# Redesigning a minibinder against the flagellar chaperone FliS

FliS, here from Bacillaceae, is a secretion chaperone for flagellin, the building block of the bacterial flagellum. The site was a largely helical surface, with greasy side chains set among polar and charged ones. A 69-residue minibinder lay against it, mainly through its second and third helices.

The target sequence: MEFLTEEAVYKKTPQQLTALLYEGLINSLEEAIASTKKGDYIHANKRLQKANDILRRLGVGLKYDAGIIAHQLDALYNYMAERLIDANVKKDVAMMEEVLTIAKDIANAWNEALKKQPTTNVAAKKAAAYEQFIMTE

The starting binder: MLEYLEELLKKYGNNPKIRKIIELLIEIYKIIEEEEKKEGDGEESEEMMAIYIALFIIFMRILNPLIKQ

Predicted complex (target, then binder):
């Protein structure tokens, strides 16, 4: 666990702040899922509201720092937020877990980009992704 | 792949939600194809490739249940 002072937060790049927001999003979703499973819907609602606030901050923070894919990231964040609203109304853990999986996937990809390393096995990952899509037909 | 996504757009394009997702997939696919042609000329493009692939996979997973009713 990293200790975050105001000075340390102030010095982070926008890309580093985005990674921290993803971490907060993931934690809020995990807490909401745990609370919903226990029937603590007041706490779950509070955690889901925090998750949606973080998604809003992610959208505002784009200011197209993500370059040519800012449009696609914005669409993803909006989908996640709408999905969480519906999940909260229905108390549907599976929908929350769907959003959590998305959050983890994009956060992992973002952290890979921050390391400035080529994605290992890009061709293999791309081929597997395309085959999975085609094979589901 | 592009031809397949364009066929899906013709088939499902009357549904605005599905159309939007397919258009996003087409845009991402084109970005991936263009960035691969650079062969590492820009380190920034290689850094972003993980994000492009992740977005493509995520939107495919969102799309599949909508078109497989």

Every structure here was computed, and all the gains, losses and ties are estimates rather than measurements. Each variant carried substitutions in the binder and was compared with the parent sequence, meaning the best design up to that point.

## p.Leu24Tyr and p.Ala54Tyr

Computationally, the binder carrying p.Leu24Tyr and p.Ala54Tyr bound far less favorably than the starting sequence. Leu24 had rested on target His71, Gln72 and Ala75, while Ala54 grazed target Asp105 and Ala109. Two large rings may have crowded the interface, but the variant could not be placed reliably enough to tell.

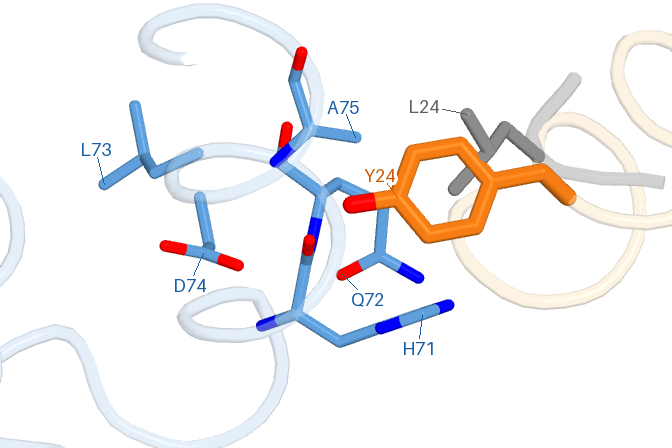
p.Leu24Tyr laid onto the parent's pose near target His71, Gln72 and Ala75, with the old side chain gray, the new one orange and target residues blue. The close-ups each come from a single predicted structure, whose polar contacts are dashed; the text counts only contacts that most of the models share.

## p.Glu27Pro, p.Phe59Tyr and p.Arg61Thr

There was reason to expect that p.Glu27Pro, p.Phe59Tyr and p.Arg61Thr would make binding much weaker. Glu27 had hydrogen-bonded to target Gln72, Phe59 had covered target Ala75 and Leu76, and Arg61 had formed a salt bridge with target Asp105. Again, no trustworthy pose emerged. Proline disrupts helices and threonine cannot form a salt bridge, so either could have contributed.

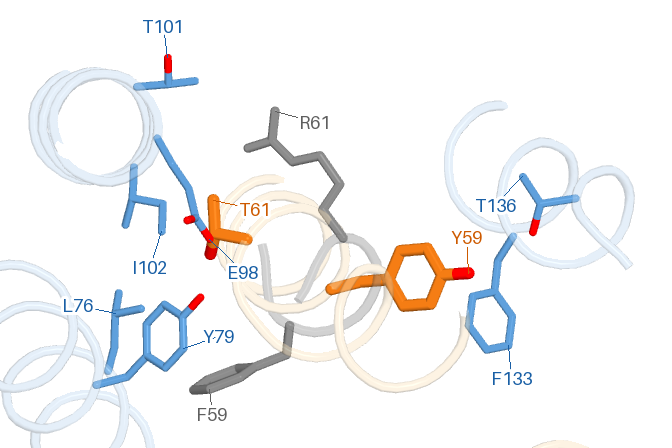
p.Arg61Thr and p.Phe59Tyr laid onto the parent's pose near target Leu76, Tyr79 and Ile102.

## p.Tyr4Lys and p.Glu47Phe

Edited by p.Tyr4Lys and p.Glu47Phe, the binder was predicted to hold the target more strongly, and it became the parent sequence. Position 4, in the first helix, touched target Phe133 either way. In the third helix, Glu47 had lain against target Ala113 and Lys116, whereas Phe47 reached Gln15, Trp110, Ala113 and Leu114. This mostly nonpolar patch plausibly suited a ring better than a carboxylate. Binder Glu43 also gained a salt bridge with target Lys116.

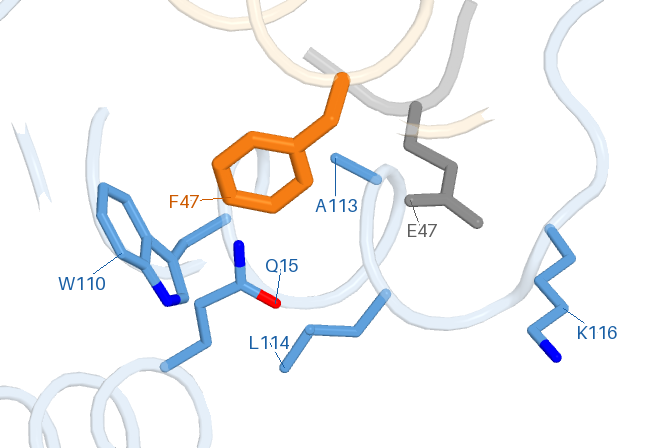
p.Glu47Phe beside target Gln15, Trp110, Ala113 and Leu114.

## p.Tyr52Leu and p.Ile53Gln

According to the prediction, the p.Tyr52Leu and p.Ile53Gln variant bound about as well as the parent sequence, which was retained. Leu52 still touched target Ile69 but lacked tyrosine's hydrogen bonds to the backbone there and at Ile68. Gln53 gave up isoleucine's contacts with target Val122, Lys125 and Lys126. These interactions appeared dispensable, although a new contact between binder Leu55 and target Ile106 may have compensated.

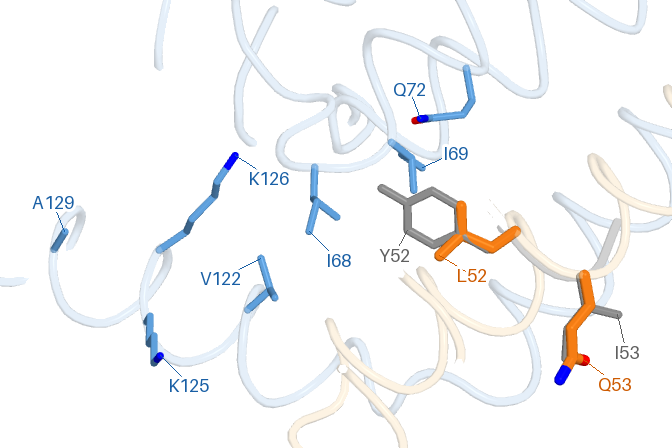
p.Tyr52Leu and p.Ile53Gln near target Ile68, Ile69, Val122 and Lys126.

## p.Ile58Val and p.Ile62Trp

Introduced together, p.Ile58Val and p.Ile62Trp severely compromised the predicted affinity. Ile58 had nestled among target Leu76, Ile102, Asp105 and Ile106, but the shorter valine reached only Asp105. Trp62 met target Leu76 and hydrogen-bonded to Tyr79, yet lost isoleucine's contact with Ile102. The pair probably left this hydrophobic patch poorly filled.

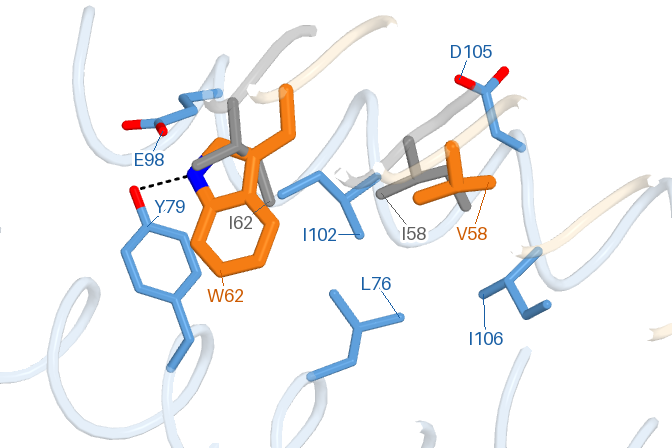
p.Ile58Val and p.Ile62Trp among target Leu76, Tyr79, Ile102 and Ile106.

## p.Ile51Met, p.Phe56Met and p.Ile57Pro

In the calculations, the binder carrying p.Ile51Met, p.Phe56Met and p.Ile57Pro compared very unfavorably with the parent sequence. Met51 kept target Ile69 and Trp110 and added Ala109, while Met56 kept Tyr130 but lost Ala129. Pro57 only brushed target Ala129, where isoleucine had packed. A proline in the main binding helix was the likeliest culprit, and nearby binder Leu55 and Ile58 both lost contacts.

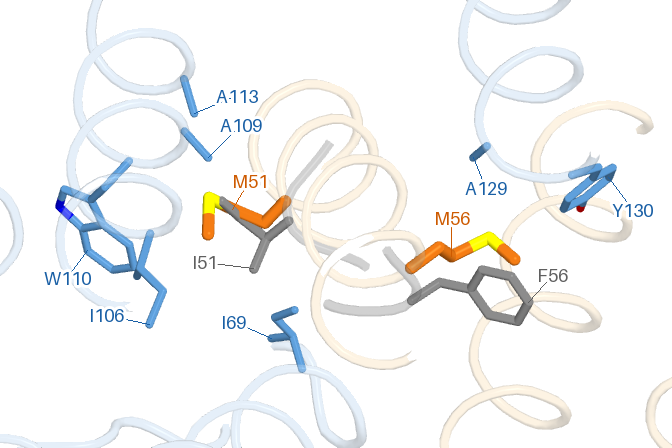
p.Ile51Met and p.Phe56Met near target Ile69, Trp110, Ala129 and Tyr130.

## p.Ile57Arg and p.Pro65Arg

The substitutions p.Ile57Arg and p.Pro65Arg were expected to strengthen binding, and both were carried forward. Arg57 merely skimmed target Asp105, Ala129 and Gln132. Pro65 had made no lasting contact, but Arg65 formed a salt bridge with target Glu98 and a hydrogen bond to Tyr79, despite the like charge of target Arg83 nearby. Removing a proline may also have steadied the end of the third helix.

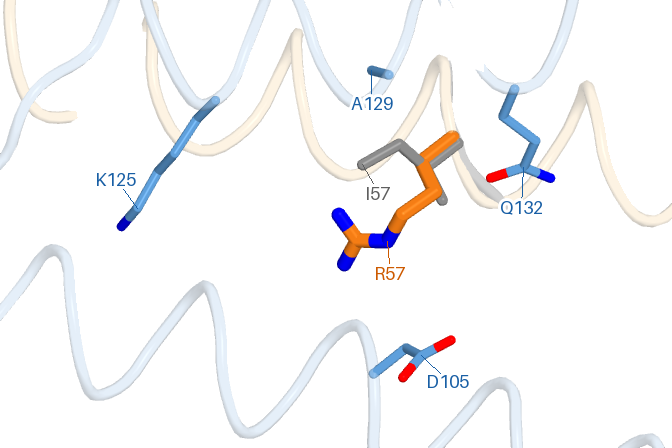
p.Ile57Arg near target Asp105, Ala129 and Gln132.

## p.Leu24Tyr, p.Phe56Leu and p.Phe59Tyr

With p.Leu24Tyr, p.Phe56Leu and p.Phe59Tyr, the binder was modelled as binding less strongly. Tyr24 lost leucine's contact with target Gln72, while Leu56 preserved those with target Ala129 and Tyr130. Tyr59 hydrogen-bonded to the target backbone at Gln72 and Leu76 but no longer covered Ala75. The new bonds may not have repaid the lost packing and the cost of burying a hydroxyl.

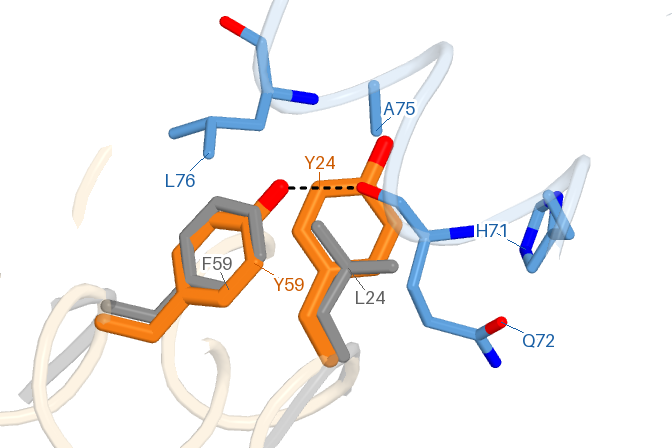
p.Phe59Tyr and p.Leu24Tyr beside target His71, Gln72, Ala75 and Leu76.

## p.Ile31Leu and p.Ala50Ile

The prediction put the p.Ile31Leu and p.Ala50Ile variant roughly level with the parent sequence, and it was not adopted. Leu31, in the second helix, lost isoleucine's hold on target Ile68. Ile50 settled against target Ala109 and Ala113, where alanine had hardly made contact. A gain on one helix may have offset a loss on the other.

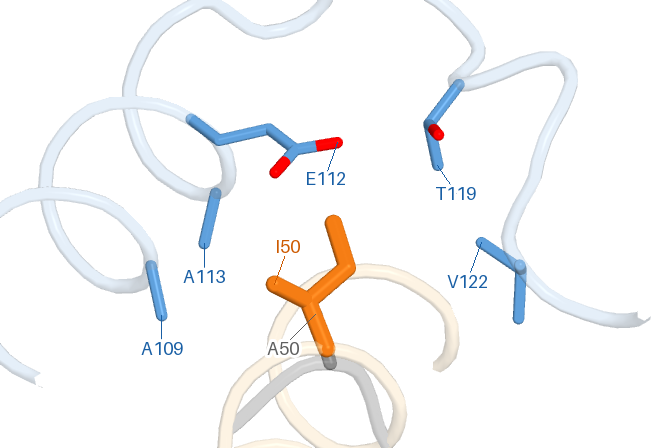
p.Ala50Ile beside target Ala109 and Ala113.

## p.Met1Val and p.Glu27Asn

Adding p.Met1Val and p.Glu27Asn lowered the computed affinity. Val1 touched target Tyr130 and Phe133 just as methionine had. Glu27 had hydrogen-bonded to target His71 and Gln72, and the shorter, neutral asparagine made neither bond, which seemed the more likely cause.

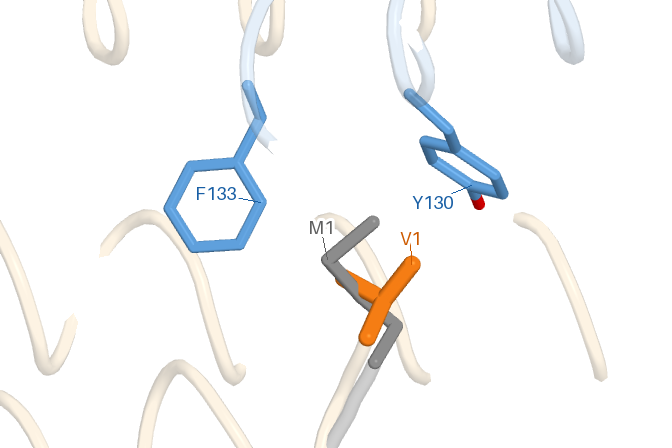
p.Met1Val next to target Tyr130 and Phe133.

## p.Phe47Leu and p.Phe56Trp

Computationally, the binder carrying p.Phe47Leu and p.Phe56Trp bound less favorably than the parent sequence. Leu47 retained target Ala113 but let go of Gln15, Trp110 and Leu114. Trp56 kept phenylalanine's contacts and added a hydrogen bond to the backbone of target Ala129. The losses pointed to position 47, where being hydrophobic was apparently not enough without the ring's reach.

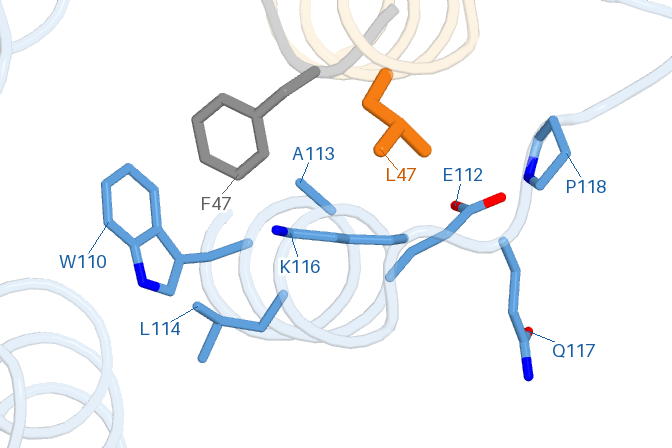
p.Phe47Leu near target Trp110, Ala113 and Leu114.

## p.Glu43Tyr, p.Tyr52Leu and p.Ile53Lys

Binding was expected to be neither stronger nor weaker with p.Glu43Tyr, p.Tyr52Leu and p.Ile53Lys, so the parent sequence stayed. In the loop before the third helix, Tyr43 traded the salt bridge with target Lys116 for contacts with Gln117 and Pro118. Leu52 again kept only target Ile69, Lys53 found no stable partner, and the pose shifted. Positions 52 and 53 once more looked tolerant.

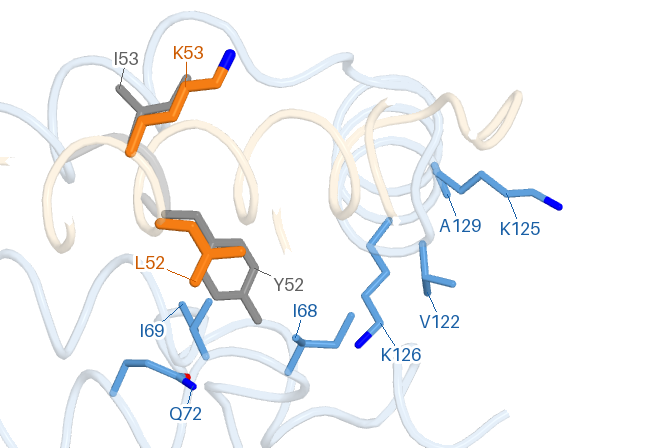
p.Tyr52Leu and p.Ile53Lys near target Ile68, Ile69, Lys125 and Lys126.

## p.Phe47Leu and p.Ile58Arg

Edited by p.Phe47Leu and p.Ile58Arg, the binder was predicted to bind far less strongly. Leu47 again reached only target Ala113. Arg58 formed a salt bridge with target Asp105 and still touched Ile102, but lost Leu76 and Ile106. The drop exceeded that of the earlier Leu47 variant, suggesting that an ion pair was a poor replacement for isoleucine's packing, though the variants also differed at position 56.

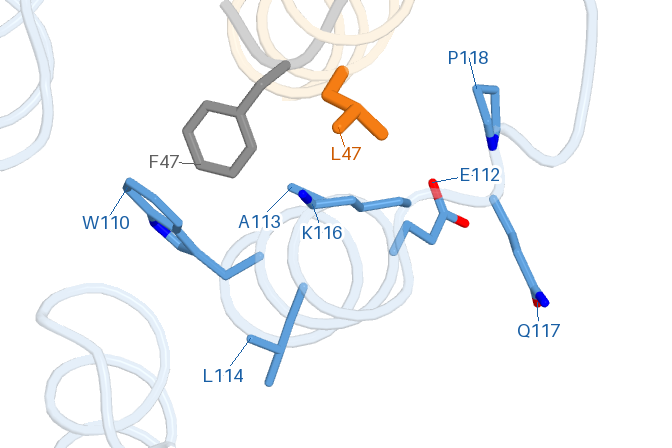
p.Phe47Leu with target Trp110, Ala113 and Leu114.

## p.Lys4Tyr, p.Met48Ser and p.Phe59Trp

According to the prediction, the p.Lys4Tyr, p.Met48Ser and p.Phe59Trp variant bound better, and it became the parent sequence. The restored Tyr4 and its neighbors disengaged from target Phe133, while position 48 only grazed target Ile69 before and after. Trp59 kept target Ala75 and Leu76, extended to Tyr79 and hydrogen-bonded to Gln72. Unlike tyrosine, it added a polar bond without giving up packing, making it the most plausible source of the gain.

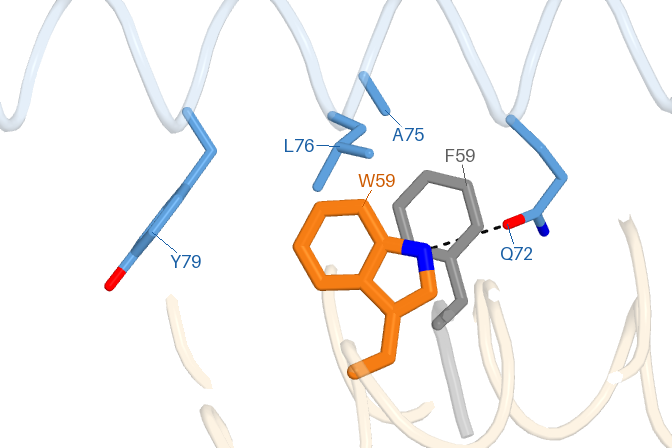
p.Phe59Trp against target Gln72, Ala75, Leu76 and Tyr79.

## p.Ile31Leu and p.Arg61Met

Introduced into the binder, p.Ile31Leu and p.Arg61Met reduced the modelled affinity. This time Leu31 held on to target Ile68. Met61 lay against target Thr101 and Ile102 but could not replace arginine's salt bridge with Asp105. Since Leu31 had appeared in a neutral variant, the missing charge was the stronger suspect.

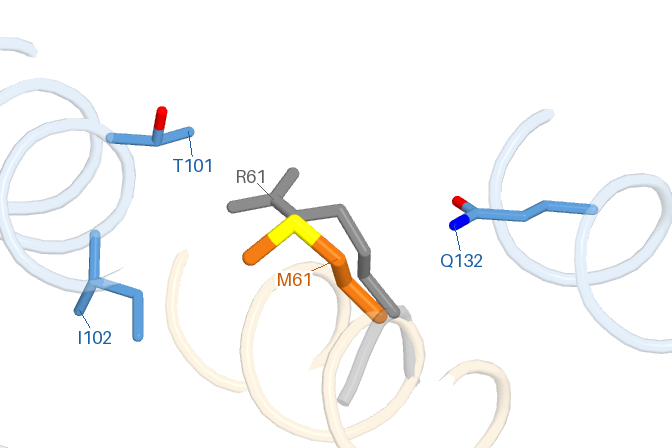
p.Arg61Met near target Thr101 and Ile102, with the parent laid onto the new pose.

## p.Ile28Ser and p.Lys68Asn

The binder carrying p.Ile28Ser and p.Lys68Asn compared unfavorably with the parent sequence in computed binding. Ser28 replaced isoleucine's packing against target Gln72 with a hydrogen bond, while binder position 68 had no consistent partner either way. The pose shifted, and binder Glu27 and Arg65 lost their hydrogen bonds to target His71 and Tyr79. Isoleucine's bulk may have helped to seat the second helix.

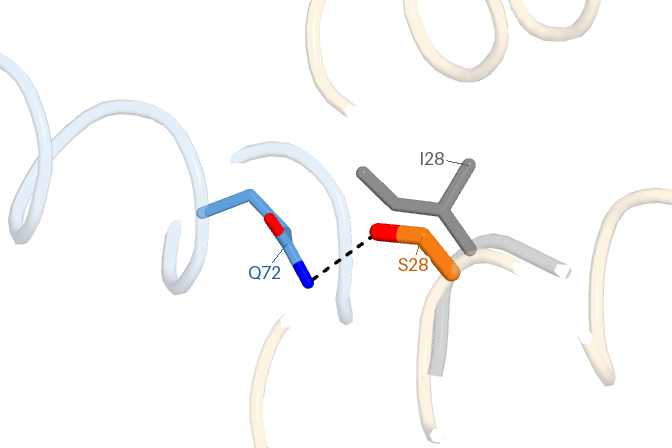
p.Ile28Ser beside target Gln72.

## p.Tyr4Lys and p.Lys68Asn

With p.Tyr4Lys and p.Lys68Asn, binding was expected to stay about the same, and the parent sequence was kept. Binder Lys4, Met1 and Leu5 regained contact with target Phe133 to no evident benefit, while Asn68 remained unengaged. This suggested that p.Ile28Ser explained the previous loss, and that position 4 had contributed little to the earlier gains.

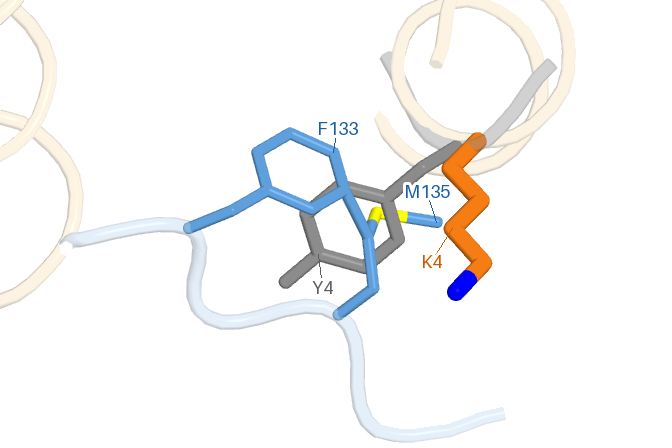
p.Tyr4Lys near target Phe133 and Met135, with the parent laid onto the new pose.

## The resulting binder

The best design was the variant that introduced Trp59. It differed from the start by p.Glu47Phe, p.Met48Ser, p.Ile57Arg, p.Phe59Trp and p.Pro65Arg, and was predicted to bind far better, with a confidently modelled interface.

Its sequence: MLEYLEELLKKYGNNPKIRKIIELLIEIYKIIEEEEKKEGDGEESEFSMAIYIALFRIWMRILNRLIKQ

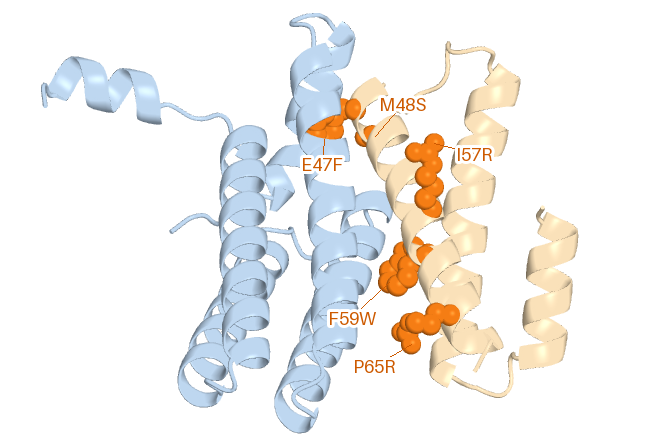
The final complex, with the target pale blue, the binder pale orange and side chains that differ from the start as orange spheres.

## What FliS wants from a binder

The predictions favored a hydrophobic stripe along the binder's third helix. They preferred phenylalanine at 47 against target Trp110 and Leu114, isoleucine at 58 against Ile102 and Ile106, and tryptophan at 59 across Ala75, Leu76 and Tyr79. Binder Ile51, Leu55 and Ile62 completed the stripe.

Beside it, the models favored long, charged side chains: binder Arg61 for target Asp105, Arg65 for Glu98, and Glu27 for His71 and Gln72, with bulky Ile28 alongside. Binder positions 4, 52, 53 and 68 appeared more forgiving.

The predictions argued against helical prolines, tyrosines at 24 and 59, smaller side chains at 28, 47 and 58, and a charge at 58. Because substitutions always came in groups, these preferences remain inferences, but new polar bonds generally looked most useful when the existing packing was preserved.